Client: The site I want to cover mixes greasy side chains with charged groups and exposed backbone, so a binder has to bury nonpolar surface without stranding polar atoms. The target is a pyridoxamine 5'-phosphate oxidase family protein from Actinomycetota.

Target sequence: MIDADMRLIVEAAKLTFVATVRPDGSPSLSPKASARVYDDEHIAFMNIASPGTIENLTADPRIEMNTVDIFRRRGYRFTGTAAIHDRESPVYQWLHSWLLDLNGPGYPAHEAVLVHVDRVQPIMSPAYAFGGGDETALVAEWSKKYQAGQSEMEKM

My starting minibinder, 91 residues long: GYNERAEEVREILEVVIAKLQAILLKATLNPDHTKPRKQLDKVVGDYNVVGLYKEVEELAKHVPPELKEKIPDLINFASERVNAIRSVFRH

Backbone model:
Amino acid sequence: MIDADMRLIVEAAKLTFVATVRPDGSPSLSPKASARVYDDEHIAFMNIASPGTIENLTADPRIEMNTVDIFRRRGYRFTGTAAIHDRESPVYQWLHSWLLDLNGPGYPAHEAVLVHVDRVQPIMSPAYAFGGGDETALVAEWSKKYQAGQSEMEKM
Amino acid sequence: GYNERAEEVREILEVVIAKLQAILLKATLNPDHTKPRKQLDKVVGDYNVVGLYKEVEELAKHVPPELKEKIPDLINFASERVNAIRSVFRH
């Protein structure tokens, strides 16, 4: 289900946006920087400061995740169901040890969320279908665009 | 009061998020992370981001319902960007 390119994109995107269902049926989105592929059928992320996401998933385990590389201009949509794991679970411990290496001791890590992925769909810029887009060229183009935008923010 | 402080925290977090987004982009664009590392430390220190995390938990107990989701969302957005930036530094 989850292949090497999907693993690459999850790592490279840095932020994955998770969609959950509120009790009133409305959509909720939350960014997650800790999304990692656990195995060929599962992605995990840590709840650092998103109690609303946990509340939503506890009531309704349906979840969708968008992971997009803003340089490659492509990514994946992962659809599945979530299970909440506490500090004693192997999933939590695996993800927490990675976060400790990243952030050091004392960084919040409340629950791990393990997503069983049922469906994966590519997300592609129109440049791949209609513009004759070369991934290397898109990376170069968007790196240049983002660098120019950052220079304008620094002038402010 | 609690409402006045919640509004001040909201304003601080919006500034922090914008600064963290700029740092994330800079770190992603360039393999030399010397400047972004200093910038991250300065933002986290100057705005007391760690302290704000704990304060938001207390504020959420005392603010009107319309603010109960907004303030925690902003601290979540900031915290996830700090983590994303550090993930870039490790790569």

Consultant: That binder meets the site with helices 1, 3 and 4. The structures and effects I describe are computed predictions, and real binding may differ. Each design is compared with the parent sequence, meaning the best one so far.

Client: Is Asn83Ile expected to enhance or reduce affinity?

Consultant: It is expected to enhance it greatly. On binder helix 4, Asn83 rests against target Ala33 and hydrogen-bonds to Asn103. Isoleucine gives up that bond, keeps Ala33 and reaches the target's Ile48, Trp98 and Leu99. Burying a nonpolar side chain in this hydrophobic patch probably explains the gain, which comes even though binder Tyr53 loses its contacts with target Ile48, Ala49 and His110. This becomes the parent sequence.

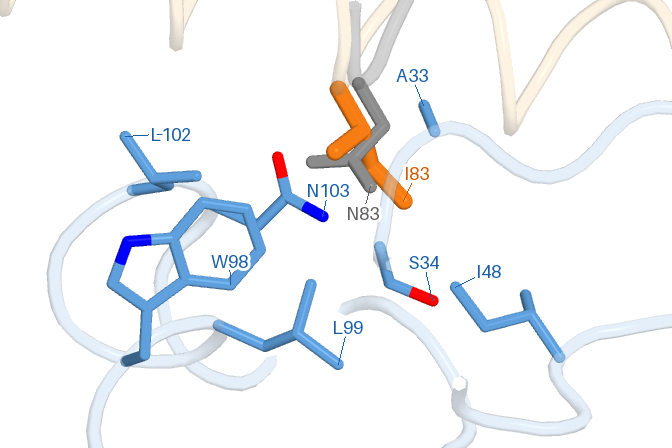
Asn83Ile near target Ala33, Ile48, Trp98 and Leu99, with the old side chain gray, the new one orange and target residues blue. Dashes in these pictures mark polar contacts in a single prediction; the text follows the consensus of the predictions, so the two can differ.

Client: Would you class predicted binding with Arg86Asn as increased, decreased or unchanged?

Consultant: Essentially unchanged. Arg86, on binder helix 4, lies against target Leu102 and Asn103 and hydrogen-bonds to the latter. Asparagine retains both the Leu102 contact and the hydrogen bond, which suggests that arginine's length and charge are dispensable. The parent sequence keeps Arg86.

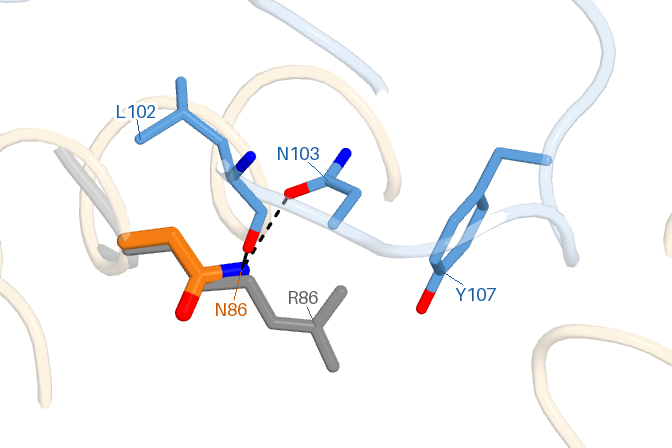
Arg86Asn beside target Leu102, Asn103 and Tyr107.

Client: Does Ile83Leu leave modelled binding unchanged?

Consultant: Yes, about unchanged. Leucine still meets target Ala33, but trades Ile48, Trp98 and Leu99 for Ser34, Leu102 and Asn103. Since the two isomers do comparably with different neighbours, nonpolar bulk seems to matter more here than exact branching. Ile83 stays.

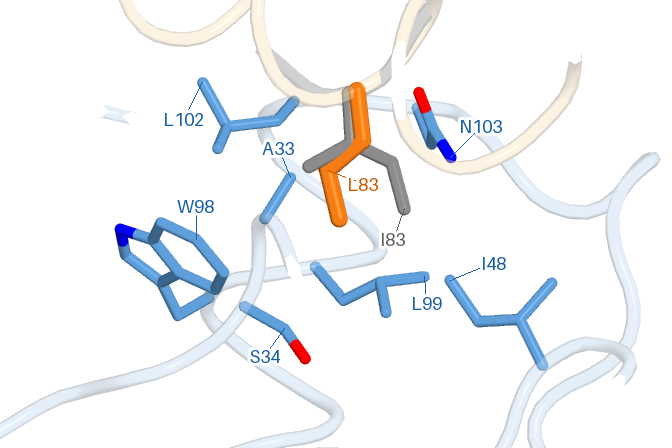
Ile83Leu among target Ala33, Ser34, Ile48, Trp98, Leu99, Leu102 and Asn103.

Client: Is the design with Ser87Ala and Arg90Ala predicted to be the better binder?

Consultant: No, it is predicted to be comparable. Near the end of binder helix 4, Ser87 hydrogen-bonds to target Lys14. Binder Arg90 contacts target Leu102 and holds Asp101 through a salt bridge and a hydrogen bond to its backbone. The alanines only graze the target. Such polar bonds may earn little because water competes for them, or alanine's preference for helices may offset their loss. Neither edit is kept.

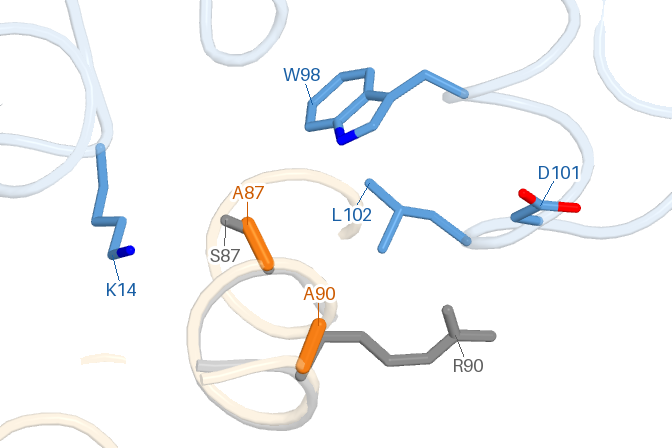
Ser87Ala and Arg90Ala with target Lys14, Trp98, Asp101 and Leu102.

Client: What does Asn76Asp do to predicted affinity?

Consultant: It lowers it. In the parent sequence, Asn76 on helix 4 hydrogen-bonds to target Ser30, Lys32 and Ser50. Aspartate keeps the Ser30 bond and forms a salt bridge with Lys32, but merely rests against Ser50. An amide both donates and accepts hydrogen bonds, whereas a carboxylate only accepts and costs more to strip of water, which may outweigh the new charge pair. Asn76 stays.

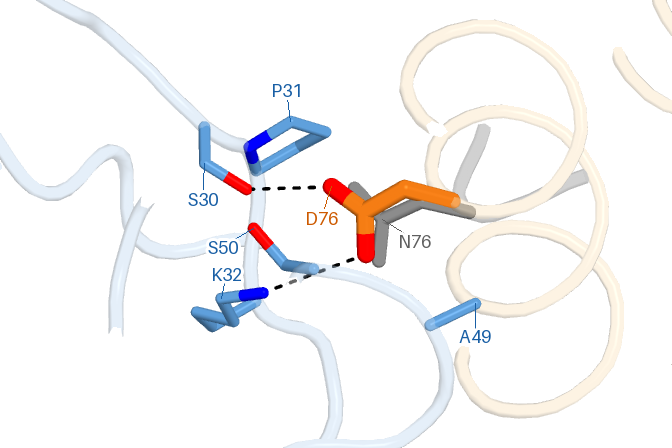
Asn76Asp next to target Ser30, Lys32, Ala49 and Ser50.

Client: Should I expect Arg81Leu to enhance affinity or reduce it?

Consultant: Expect it to enhance affinity. Neither residue at this helix 4 position makes a lasting contact with the target. Elsewhere, binder Leu25 gains contact with target Gln150, while binder Ala84 loses target Leu15. These shifts don't clearly explain the result, and an effect on the binder's own fold is only a guess. Leu81 joins the parent sequence.

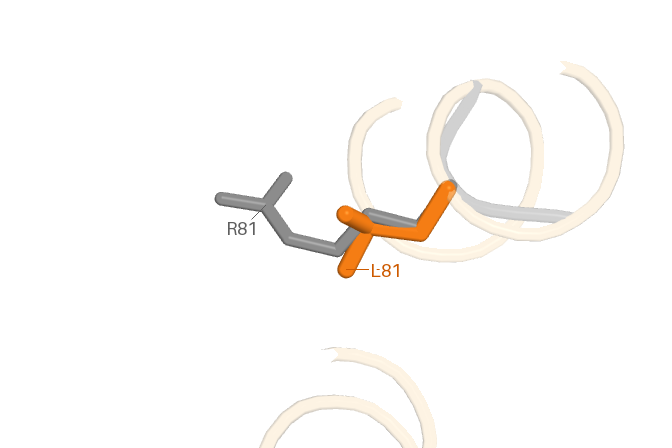
Arg81Leu on the binder, with no target residue near enough to draw.

Client: How would you classify the computed effect of Ile71Val with Glu80Gln?

Consultant: Computed binding is decreased. Both sit on binder helix 4, where position 71 has no stable target contact with either side chain. Gln80 preserves glutamate's contacts with target Pro31 and Lys32 and its hydrogen bond to the Ala33 backbone, and adds packing against Ala33. Binder Lys26 also gains a salt bridge to target Glu154. Removing a negative charge beside target Lys32 could be the cost, but the edits come together, so neither can be blamed alone. Both are dropped.

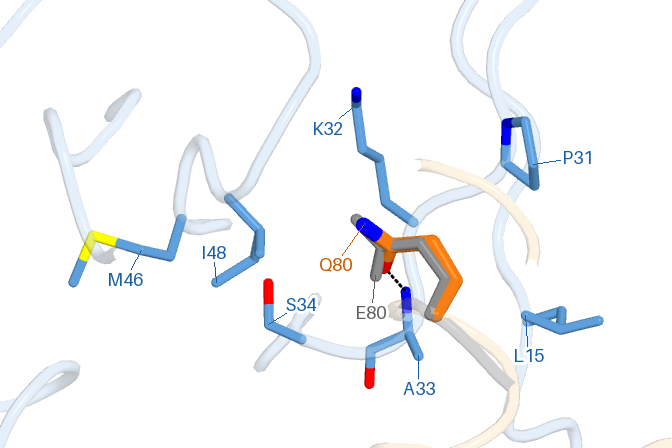
Glu80Gln near target Pro31, Lys32 and Ala33.

Client: Is predicted binding unchanged by Leu25Ala?

Consultant: No, it is predicted to go down. Leu25 on binder helix 1 leans on target Gln150, which alanine scarcely reaches. The shorter side chain presumably buries less surface, and the salt bridge that again appears between binder Lys26 and target Glu154 doesn't rescue the design. Leu25 stays.

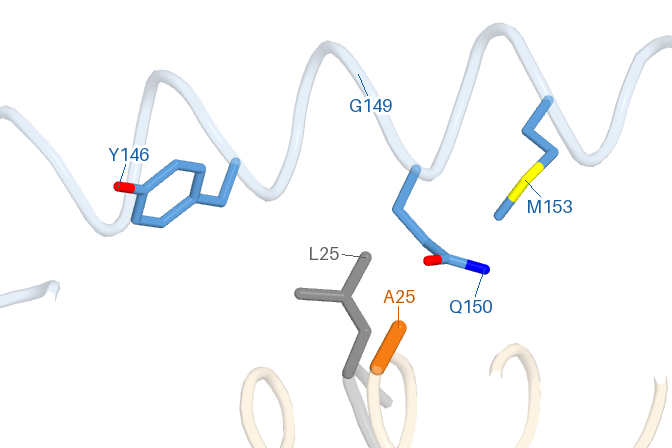
Leu25Ala facing target Tyr146, Gly149, Gln150 and Met153.

Client: Do Thr28Arg and Pro72Glu together make a better predicted binder?

Consultant: Yes, that design is predicted better. On binder helix 1, Thr28 contacts target Phe71. Arginine keeps that contact, extends along target Lys14 and hydrogen-bonds to the Ala12 backbone. On binder helix 4, Pro72 only brushes target Ala49, and glutamate brushes Ala49 and Pro51.

Elsewhere, binder Lys26 pairs with target Glu154 and binder Ala84 regains target Leu15, while binder Tyr53 exchanges contact with target Tyr107 for a hydrogen bond to His110. Arginine's reach may help, as may removing a proline from a helix, but this design cannot separate the two. Both enter the parent sequence.

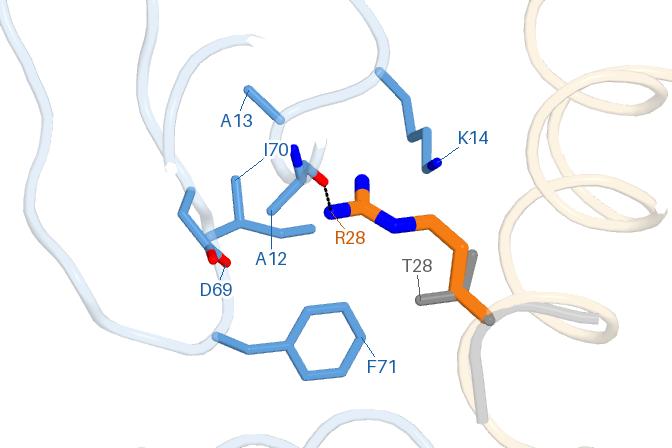
Thr28Arg among target Ala12, Lys14, Asp69 and Phe71.

Client: What is Val50Met expected to do to affinity?

Consultant: It is expected to raise it. Val50 on binder helix 3 has no persistent partner on the target, whereas methionine settles against target Tyr107 and Pro108. A longer, flexible, nonpolar chain plausibly spans a gap to those rings that valine cannot. Binder Glu80 also picks up target Ile48, and binder Ser87 picks up target Trp98. Met50 is carried forward.

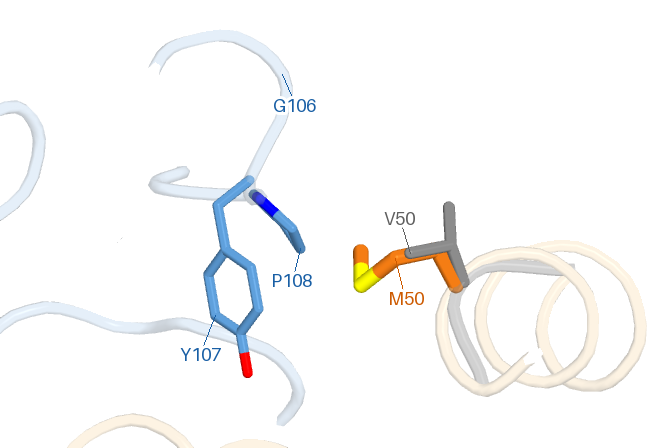
Val50Met beside target Gly106, Tyr107 and Pro108.

Client: Is His91Ser expected to be affinity-enhancing or affinity-reducing?

Consultant: It is expected to be neither. His91, in the loop ending the binder, hardly meets target Lys14. Serine hydrogen-bonds to that lysine, and binder Ser87 now does too. Bonds between a chain end and a flexible lysine probably offer little over bonds to water. His91 stays.

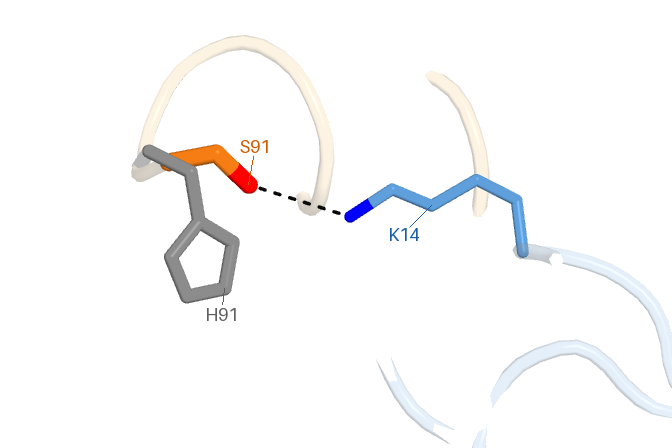
His91Ser with target Lys14.

Client: With Phe77Ile, is modelled binding increased, decreased or unchanged?

Consultant: About unchanged. From binder helix 4, both side chains sit against target Pro31. That proline apparently accepts an aliphatic partner as readily as an aromatic one. The parent sequence retains Phe77.

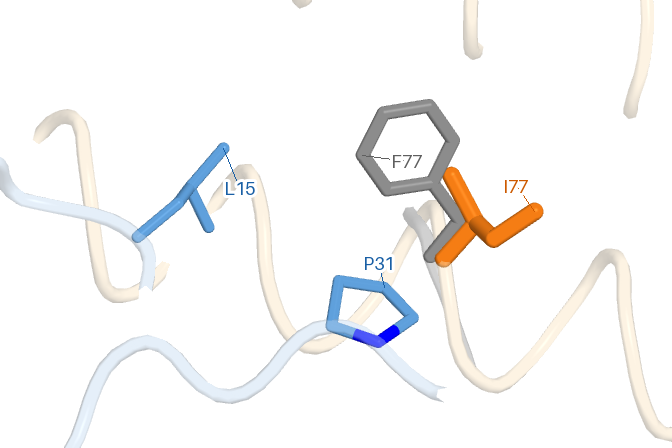
Phe77Ile near target Leu15 and Pro31.

Client: Does Glu72Phe leave predicted binding where it is?

Consultant: Yes, roughly. Glutamate on binder helix 4 only skims target Ala49 and Pro51. Phenylalanine makes fuller contact with Pro51, and binder Asn76 gains hydrogen bonds to target Ser50 and the Ala49 backbone. The contacts don't explain why these additions bring no benefit, but the result suggests that glutamate's charge is not essential here. Glu72 stays.

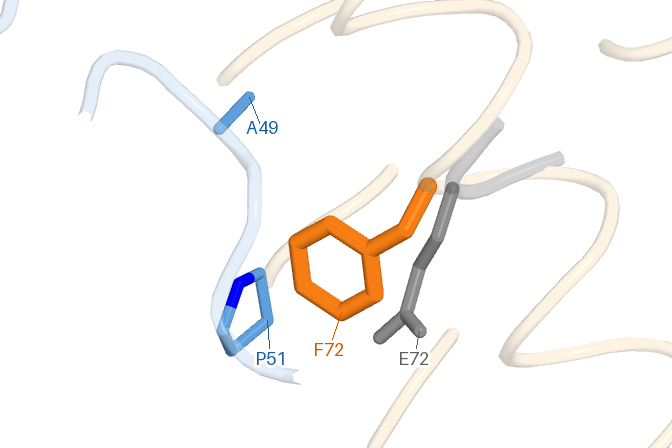
Glu72Phe beside target Ala49 and Pro51.

Client: Is the Tyr53His design predicted to bind better?

Consultant: No, the prediction is comparable. Tyr53 on binder helix 3 lies against target Ala49 and Pro108 and hydrogen-bonds to His110 and the Ile48 backbone. Histidine keeps the packing and loses both bonds, so the ring may be what counts. Tyr53 remains.

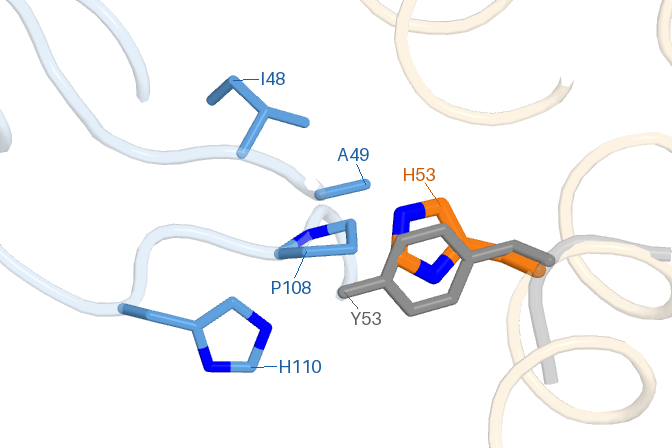
Tyr53His among target Ile48, Ala49, Pro108 and His110.

Client: What does Glu57Ser do to computed affinity?

Consultant: Nothing meaningful; computed affinity holds steady. Glu57 on binder helix 3 makes only glancing contact with target His110, and serine has no regular contact at all, so there seems little to lose. The edit is not kept.

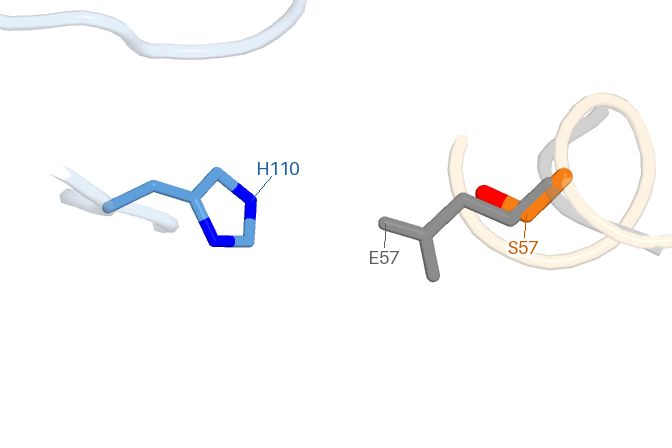
Glu57Ser near target His110.

Client: Which design is best overall?

Consultant: The one carrying Thr28Arg, Val50Met, Pro72Glu, Arg81Leu and Asn83Ile. It is predicted to bind far better than the start, and its interface is modelled with confidence.

Its sequence: GYNERAEEVREILEVVIAKLQAILLKARLNPDHTKPRKQLDKVVGDYNVMGLYKEVEELAKHVPPELKEKIEDLINFASELVIAIRSVFRH

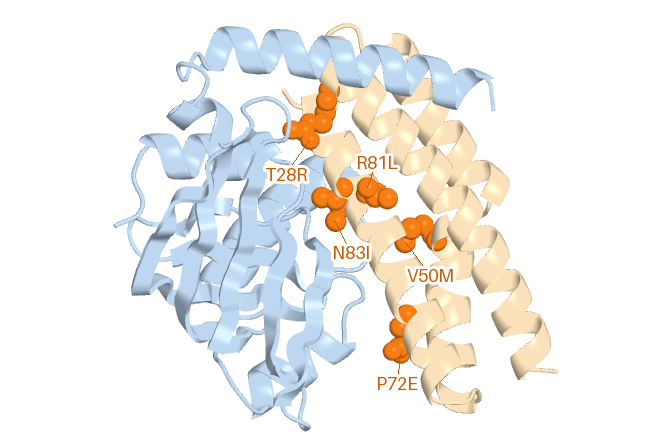
The whole final complex, with the target pale blue, the binder pale orange and side chains that differ from the start as orange spheres.

Client: So what does this target want from a binder?

Consultant: The predictions most strongly favor an aliphatic side chain at binder position 83, either isoleucine or leucine, beside target Ala33. They also favor methionine at 50, reaching target Tyr107 and Pro108, and leucine at 25 against the target helix bearing Tyr146 and Gln150. Binder Leu29 contacts that helix too, though no edit tests it. Tyrosine or histidine serves at 53, and phenylalanine or isoleucine at 77.

Among the binder's polar positions, they favor asparagine at 76, and arginine at 28 together with replacement of Pro72. In the final model, Arg28 bonds to the backbone of target Ala12 and Ala13 and forms a salt bridge with Asp69. Leucine is preferred to arginine at binder position 81, for reasons the contacts leave open.

The predictions argue against aspartate at 76, alanine at 25, and Ile71Val combined with Glu80Gln. They are largely indifferent to the edits at 57, 86, 87, 90 and 91, so an extra hydrogen bond or salt bridge is not, by itself, a reason to expect tighter binding.